Side-chain swaps in a minibinder against a Sphingomonas M67 family metallopeptidase

The target is an M67 family metallopeptidase from Sphingomonas.

Target sequence: MRLEISSAALLTVLRSVWIASHIDGQFGPPDEKCGILLGRGNRVTRIDHTANVAGDPFTTFEIDPAALIAAYRNSRRKGGLEVLGFFHTHPQGPSTPSERDAAMAAPDGKLWLIAGREGALLWRAVEGGEIHGRFDPVRFDLRIGKRIEPDQTGVRLK

Starting binder: DEDEDEDEDEEALKIIIEYVEKGEGPNGLIYQFIAIALAMLRANKDPELYIQFVKIALQFLQGSPSTKKELFKELFKIVDEAEAEQ

The two are predicted to dock like this:
């Protein structure tokens, strides 16, 4: 079963990277934004935006550990959403993972949503992955209310 | 069956679709945004939001860089309003 992402959640990521690249970027290199992909099984139903606490936030990201810990604690509660993966943005770069992304990623099967020049693209962190030995591309469908729509416009691996 | 100039909203949508389908280069991000937002708005029960989005999206795509910030704010405001109605 293909992965599904909430259209509303995805639009918040696209808004964030557009603002960073076209508004904030007029004043110098903008920070990467980041956050947590939440949901159940193959469905990302919520995306939480978190502080980027990296020492050099315009070239890398680090999710605030307090937010990540809280997300994992919530996932253990009845009705809590699972941590399915992470997102970050490349406001002045491509939507493909960088070598630095690959160095940070454990081959743990988590999703990495990366939003840059090409829009949002989805990757899975795996051993021996196609990109930098770590990431495989993942196709996804859009969830709009109760409907599932193929993503016809944006998620392409060349 | 009718004059091509009769339905400005349909012509605007046609132009937007051509931009989105061409989808290459540094504007891939905005094309994905517009395509996803249109799909969401088509499912919405308020067709005025859909029409409003189409008109503003065309202005955004054809506008100068100096107008894009304000037009983008308007586009996302429509998306937020549509989401709140669902």

All structures and binding effects described here come from computation, and none from measurement.

Mutant 1. M40E replaces a methionine in the binder's second helix that rests against target L11 and I144. The variant's predicted binding parallels that of the starting design, which remains the running best. The glutamate hydrogen-bonds to target S7 and the backbone of G145, while binder F76 and E83 lose contacts. The polar gains may simply offset the lost packing.

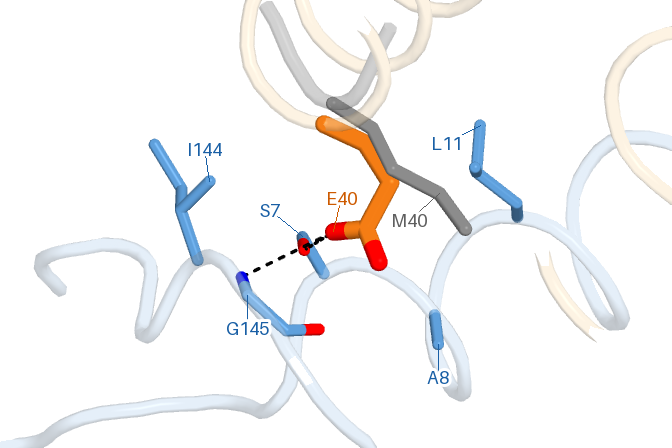
M40E beside target S7, A8, L11, I144 and G145, with the old side chain gray, the new one orange and target residues blue. Each close-up shows one of several predicted models, with close polar atoms joined by dashes; only those that persist from model to model count as bonds in the text.

Mutant 2. A39I enlarges a neighboring alanine that only grazes target I144. The swap leaves an equally good binder by prediction and is not kept. Isoleucine brushes target L142, I144, I148 and R156 without settling against them, so the extra bulk probably buries little surface.

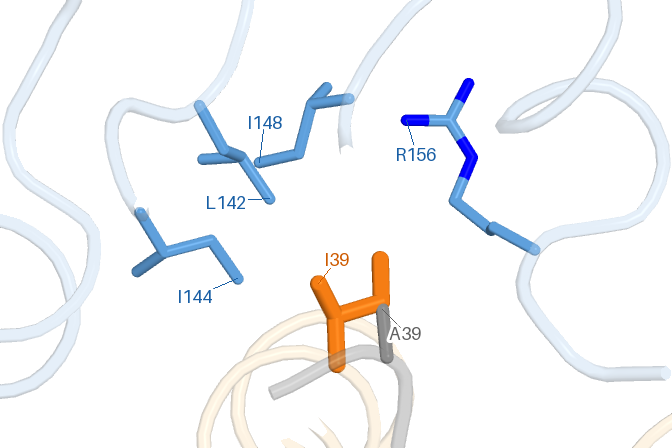
A39I with target L142, I144, I148 and R156.

Mutant 3. E83D shortens a glutamate in the binder's fourth helix that lies against target A8. The predicted hold on the target is essentially unchanged, and E83 stays. Aspartate hardly reaches A8, suggesting that this contact contributes little.

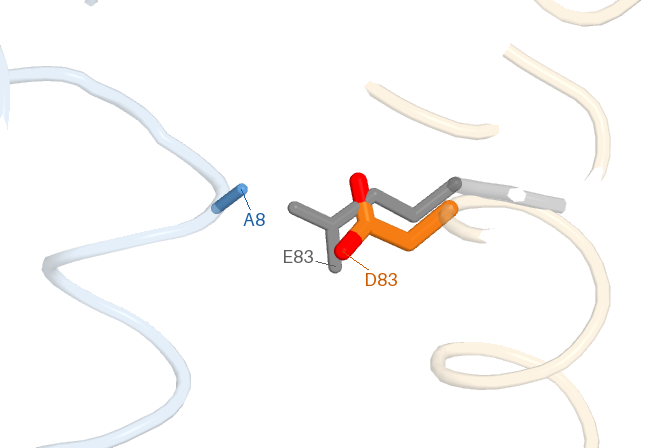
E83D with target A8.

Mutant 4. Q32L and I36T alter the second helix together. Binder Q32 contacts target L14, G119 and A120 and hydrogen-bonds to the A120 backbone, while I36 nestles among target S7, L10, L11 and L142. The complex is predicted to bind less tightly than the running best. Leucine keeps the packing but cannot make the hydrogen bond, and threonine loses L10. Either loss could be responsible.

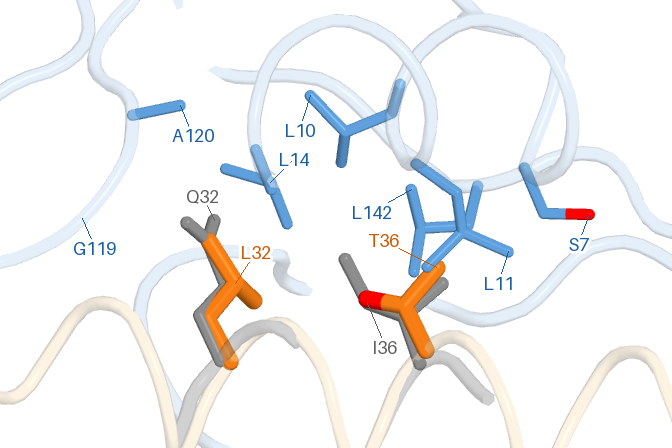
Q32L and I36T with target S7, L10, L11, L14, G119, A120 and L142.

Mutant 5. Q32F puts an aromatic ring in place of the same glutamine, the one bonded to the target's A120 backbone. Predicted affinity comes out far behind the running best, and no reliable bound arrangement emerges. Like leucine, phenylalanine cannot supply that bond, and its ring may also be too bulky so near the target's main chain.

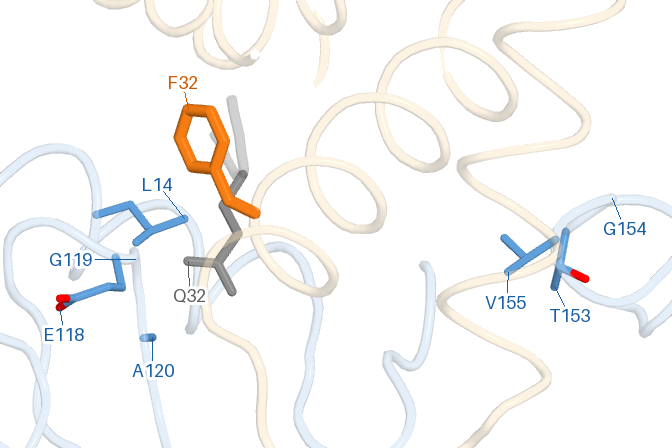
Q32F with target residues including L14, G119 and A120.

Mutant 6. G28Y and F76D change a binder glycine that skims target R117, E118 and G119, and a phenylalanine that leans on target L11 and R15. Swapped into the running best, the pair impairs predicted binding. Tyrosine contacts R117 and E118, and aspartate forms a salt bridge with R15, but the binder shifts and its L29 loses a backbone hydrogen bond to R117. Crowding at the loop and loss of the aromatic packing are both plausible causes.

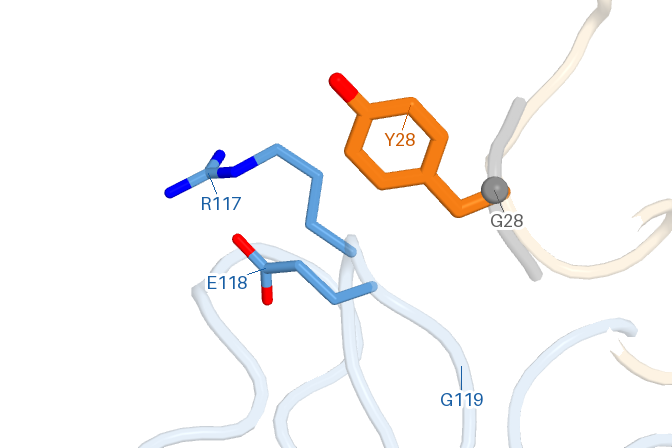
G28Y with target R117, E118 and G119.

Mutant 7. I36T now comes alone, replacing the isoleucine seated among target S7, L10, L11 and L142. In the model, this variant underperforms the running best. Threonine reaches the same residues, but the binder shifts, parting its M40 from target I144 and its E83 from A8. A smaller, polar side chain probably fills this leucine-lined patch poorly. That could account for mutant 4 without any penalty from Q32L.

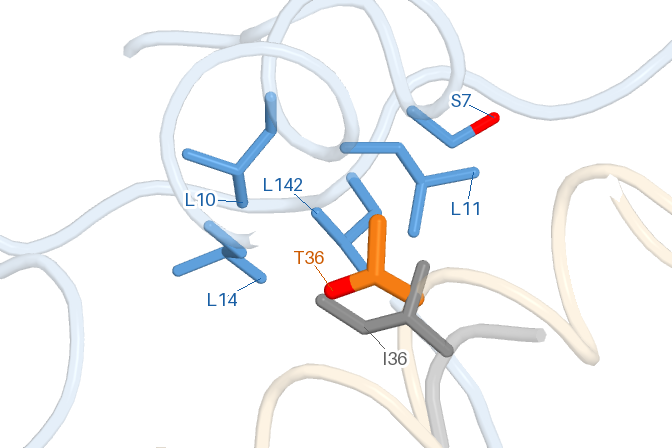
I36T with target S7, L10, L11, L14 and L142.

Mutant 8. F60N replaces a phenylalanine in the binder's third helix that packs against target W18. The swap is predicted to leave a much weaker binder, with no dependable placement on the target. A small amide is probably a poor substitute for an aromatic ring beside tryptophan, and the swap could also unsettle the binder's own helix packing.

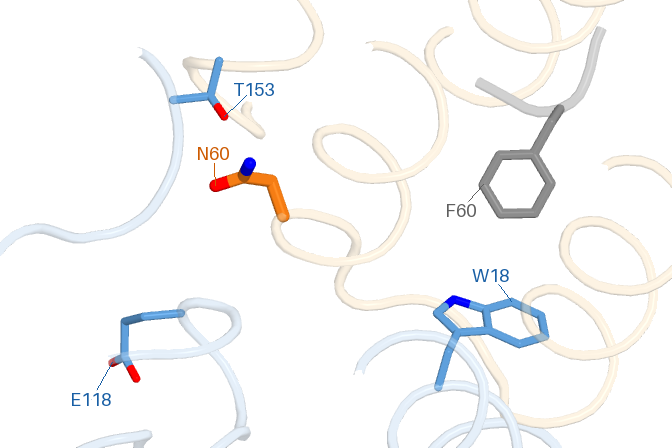
F60N, overlaid on the running best's pose, with target W18, E118 and T153.

Mutant 9. F33E and I36M replace adjacent nonpolar residues on one face of the second helix. F33 covers target L11 and L14, and I36 meets target S7, L10, L11 and L142. The predicted hold loosens sharply, and the model finds no convincing complex. Burying a carboxylate against leucines is likely costly, but a contribution from the methionine cannot be excluded.

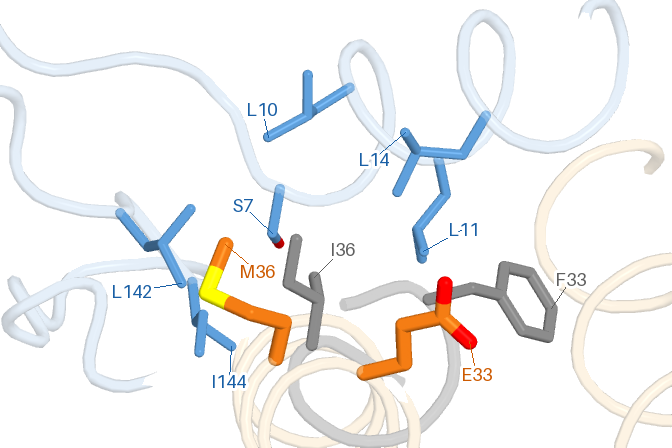
F33E and I36M, overlaid on the running best's pose, with target S7, L10, L11, L14, L142 and I144.

Mutant 10. G25D and E83L change a binder loop glycine that grazes target R117 and the glutamate resting on target A8. The modelled complex binds less tightly than the running best. Aspartate finds no lasting partner, leucine still touches A8, and binder M40 loses target I144. These contacts do not clearly explain the drop or assign it to either swap.

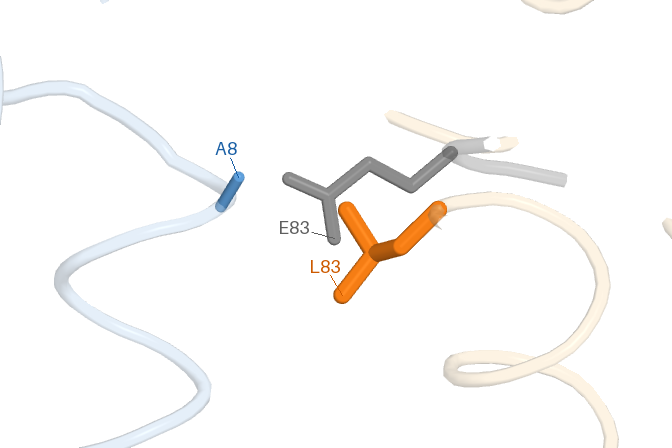
E83L with target A8.

Mutant 11. N27D and L29P sit where the binder's loop enters its second helix. N27 has no persistent target contact, while L29 touches target L14, V17, W18 and G119 and shares a backbone hydrogen bond with R117. Predicted affinity comes out ahead, and this double mutant becomes the running best. Aspartate hydrogen-bonds to target H22. Proline gives up L14, W18 and the backbone bond but fits against V17, G116, R117 and G119, and binder G28 now bonds to the R117 backbone. The H22 bond may help, as may a rigid proline in the helix's first turn, but their shares are unknown.

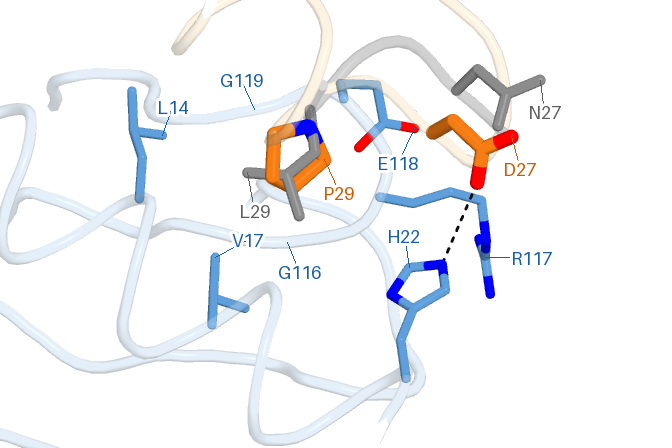
N27D and L29P with target L14, V17, H22 and G116 through G119.

Mutant 12. M40E returns, now alongside D27 and P29, again replacing the methionine against target L11 and I144. Swapped into the running best, it boosts predicted binding and is carried forward. The glutamate hydrogen-bonds to target S7 and the A8 backbone while still packing on I144. Elsewhere, binder K69 gains a hydrogen bond to target Q26 and F33 reaches R15, though some other contacts lapse. Since the same swap is neutral in mutant 1, the earlier pair may position the helix so that glutamate can form polar bonds without giving up I144.

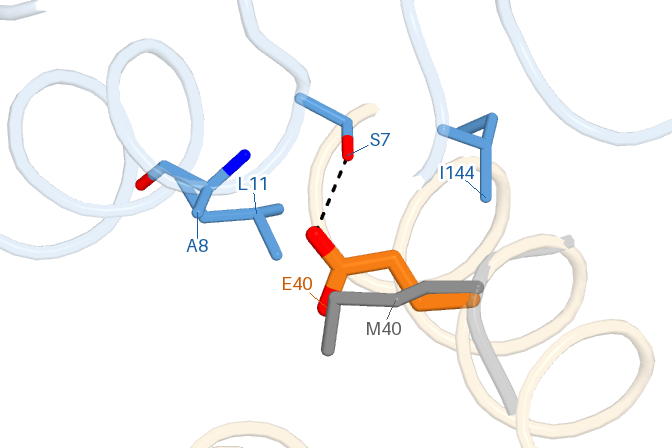
M40E with target S7, A8, L11 and I144.

Mutant 13. I17M changes an isoleucine in the binder's first helix that contacts L157, near the end of the target chain. The variant's predicted binding falls short of the running best. Methionine keeps no steady contact, and the binder's F33 and K69 lose their links to target R15 and Q26. The stiffer, branched isoleucine may be better at holding L157 in place.

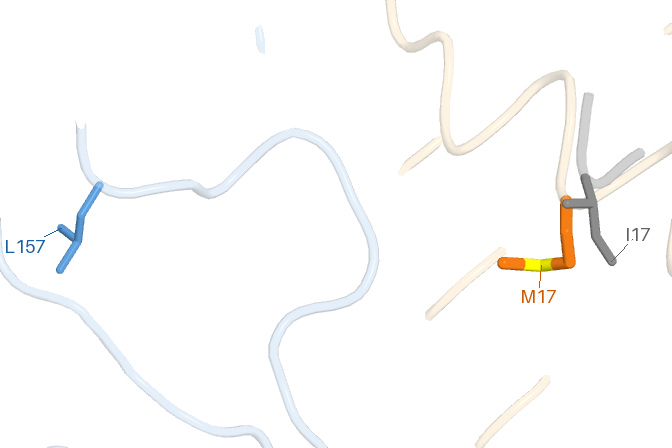
I17M with target L157.

Mutant 14. D27K reverses the charge of the binder residue bonded to target H22, and F33L shrinks the ring lying on target L11, L14 and R15. Together they are predicted to leave a far weaker binder. Lysine abandons H22 and only skims target R117, whose like charge may repel it. Leucine keeps L11 and L14 but loses R15. The binder shifts, breaking its G28 backbone bond to R117 and pulling its P29 off G116 and R117. Neither swap can be singled out.

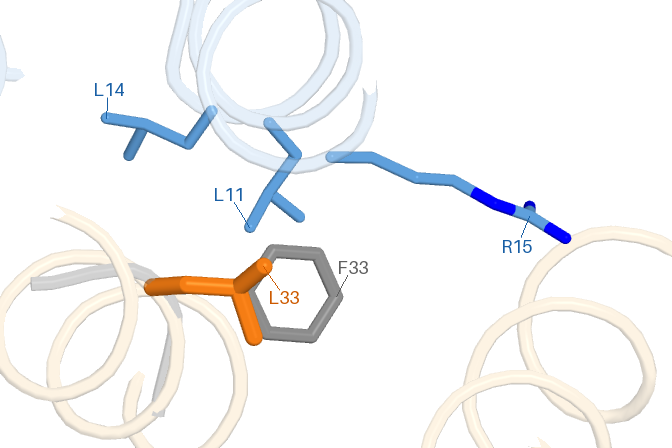
F33L with target L11, L14 and R15.

Mutant 15. K68P replaces a lysine in the fourth helix that now only brushes target W18. The predicted hold loosens. Proline makes no sustained contact, and binder F72, a turn away, loses target I19. Because the lysine touches so little, the likelier cause is that proline, which lacks a backbone NH, distorts this helix.

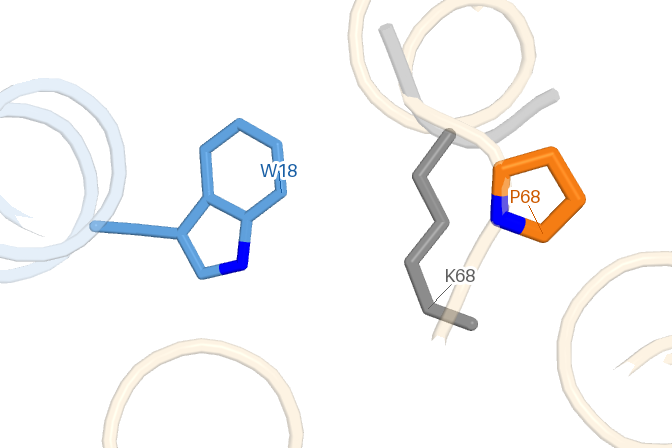
K68P with target W18.

Mutant 16. I30M and K68P together replace an isoleucine packed on target W18 and the lysine that grazes it. The complex is expected to bind far less tightly than the running best. Methionine scarcely touches W18 and proline has no steady partner. Binder F60 also loses W18, and F72 loses target I19 and I23. The drop exceeds that of K68P alone, suggesting that I30M adds damage in this background by loosening the cluster around the tryptophan.

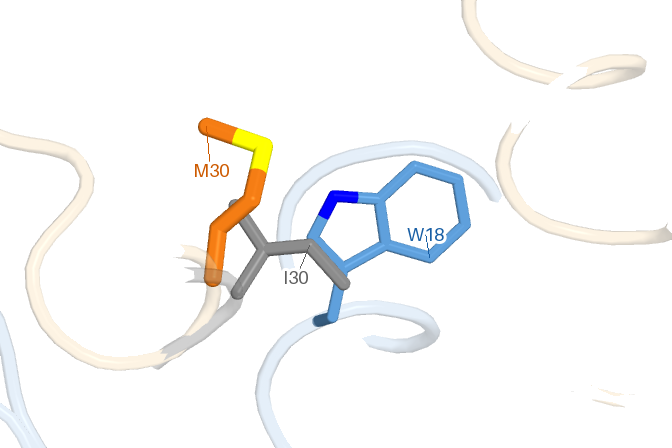
I30M with target W18.

Mutant 17. K69E reverses the charge of a fourth-helix lysine that lies against target I23 and Q26 and hydrogen-bonds to Q26. Predicted affinity comes out behind the running best. Glutamate retains I23 but loses Q26, and binder E40 loses its bond to target S7. Lysine's longer reach and hydrogen-bond donor may suit this edge better.

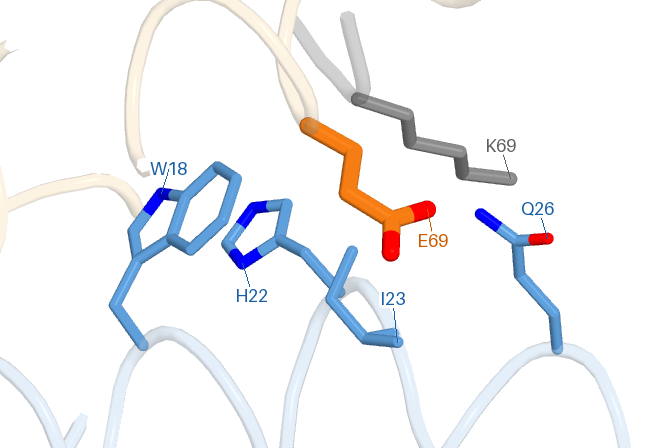
K69E with target W18, H22, I23 and Q26.

The best design overall is mutant 12, which carries N27D, L29P and M40E. It is predicted to bind far better than the starting design, with a confidently modelled interface.

Final binder: DEDEDEDEDEEALKIIIEYVEKGEGPDGPIYQFIAIALAELRANKDPELYIQFVKIALQFLQGSPSTKKELFKELFKIVDEAEAEQ

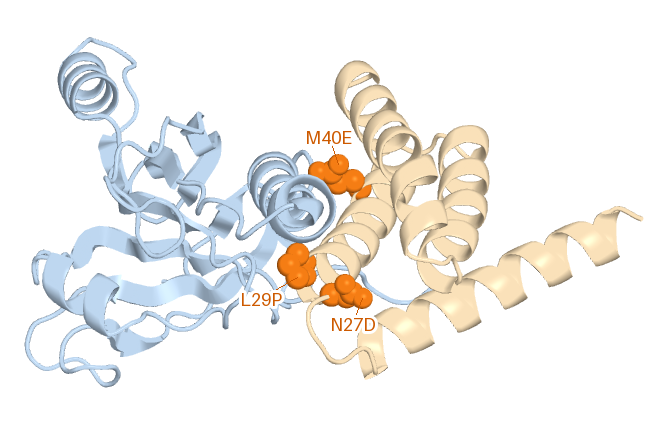
The final complex, with the target pale blue, the binder pale orange and the side chains that differ from the start as orange spheres.

The predictions favor a binder that covers the nonpolar face of the target's helix, especially L11, L14 and W18. Binder I36 suits the patch at target L10, L11 and L142, with F33 beside it, and F60 and I30 suit W18. The evidence is most direct for I36 and F60, since F33 and I30 change only in pairs. Binder F72 and F76 extend the cover, and D80 forms a salt bridge with target R15, though none of these is tested alone.

Around that core, the predictions favor binder Q32 bonded to the target's A120 backbone, K69 reaching target Q26, and I17 against target L157. They also favor D27 and P29 as a pair, facing target H22 and the G116 to G119 loop, and, with that pair present, E40 at target S7 and A8. Extra bulk at binder position 39 and a shorter acid at 83 bring no predicted gain. They disfavor small polar residues at binder positions 36 and 60, phenylalanine at 32, methionine at 17, proline at 68 and glutamate at 69.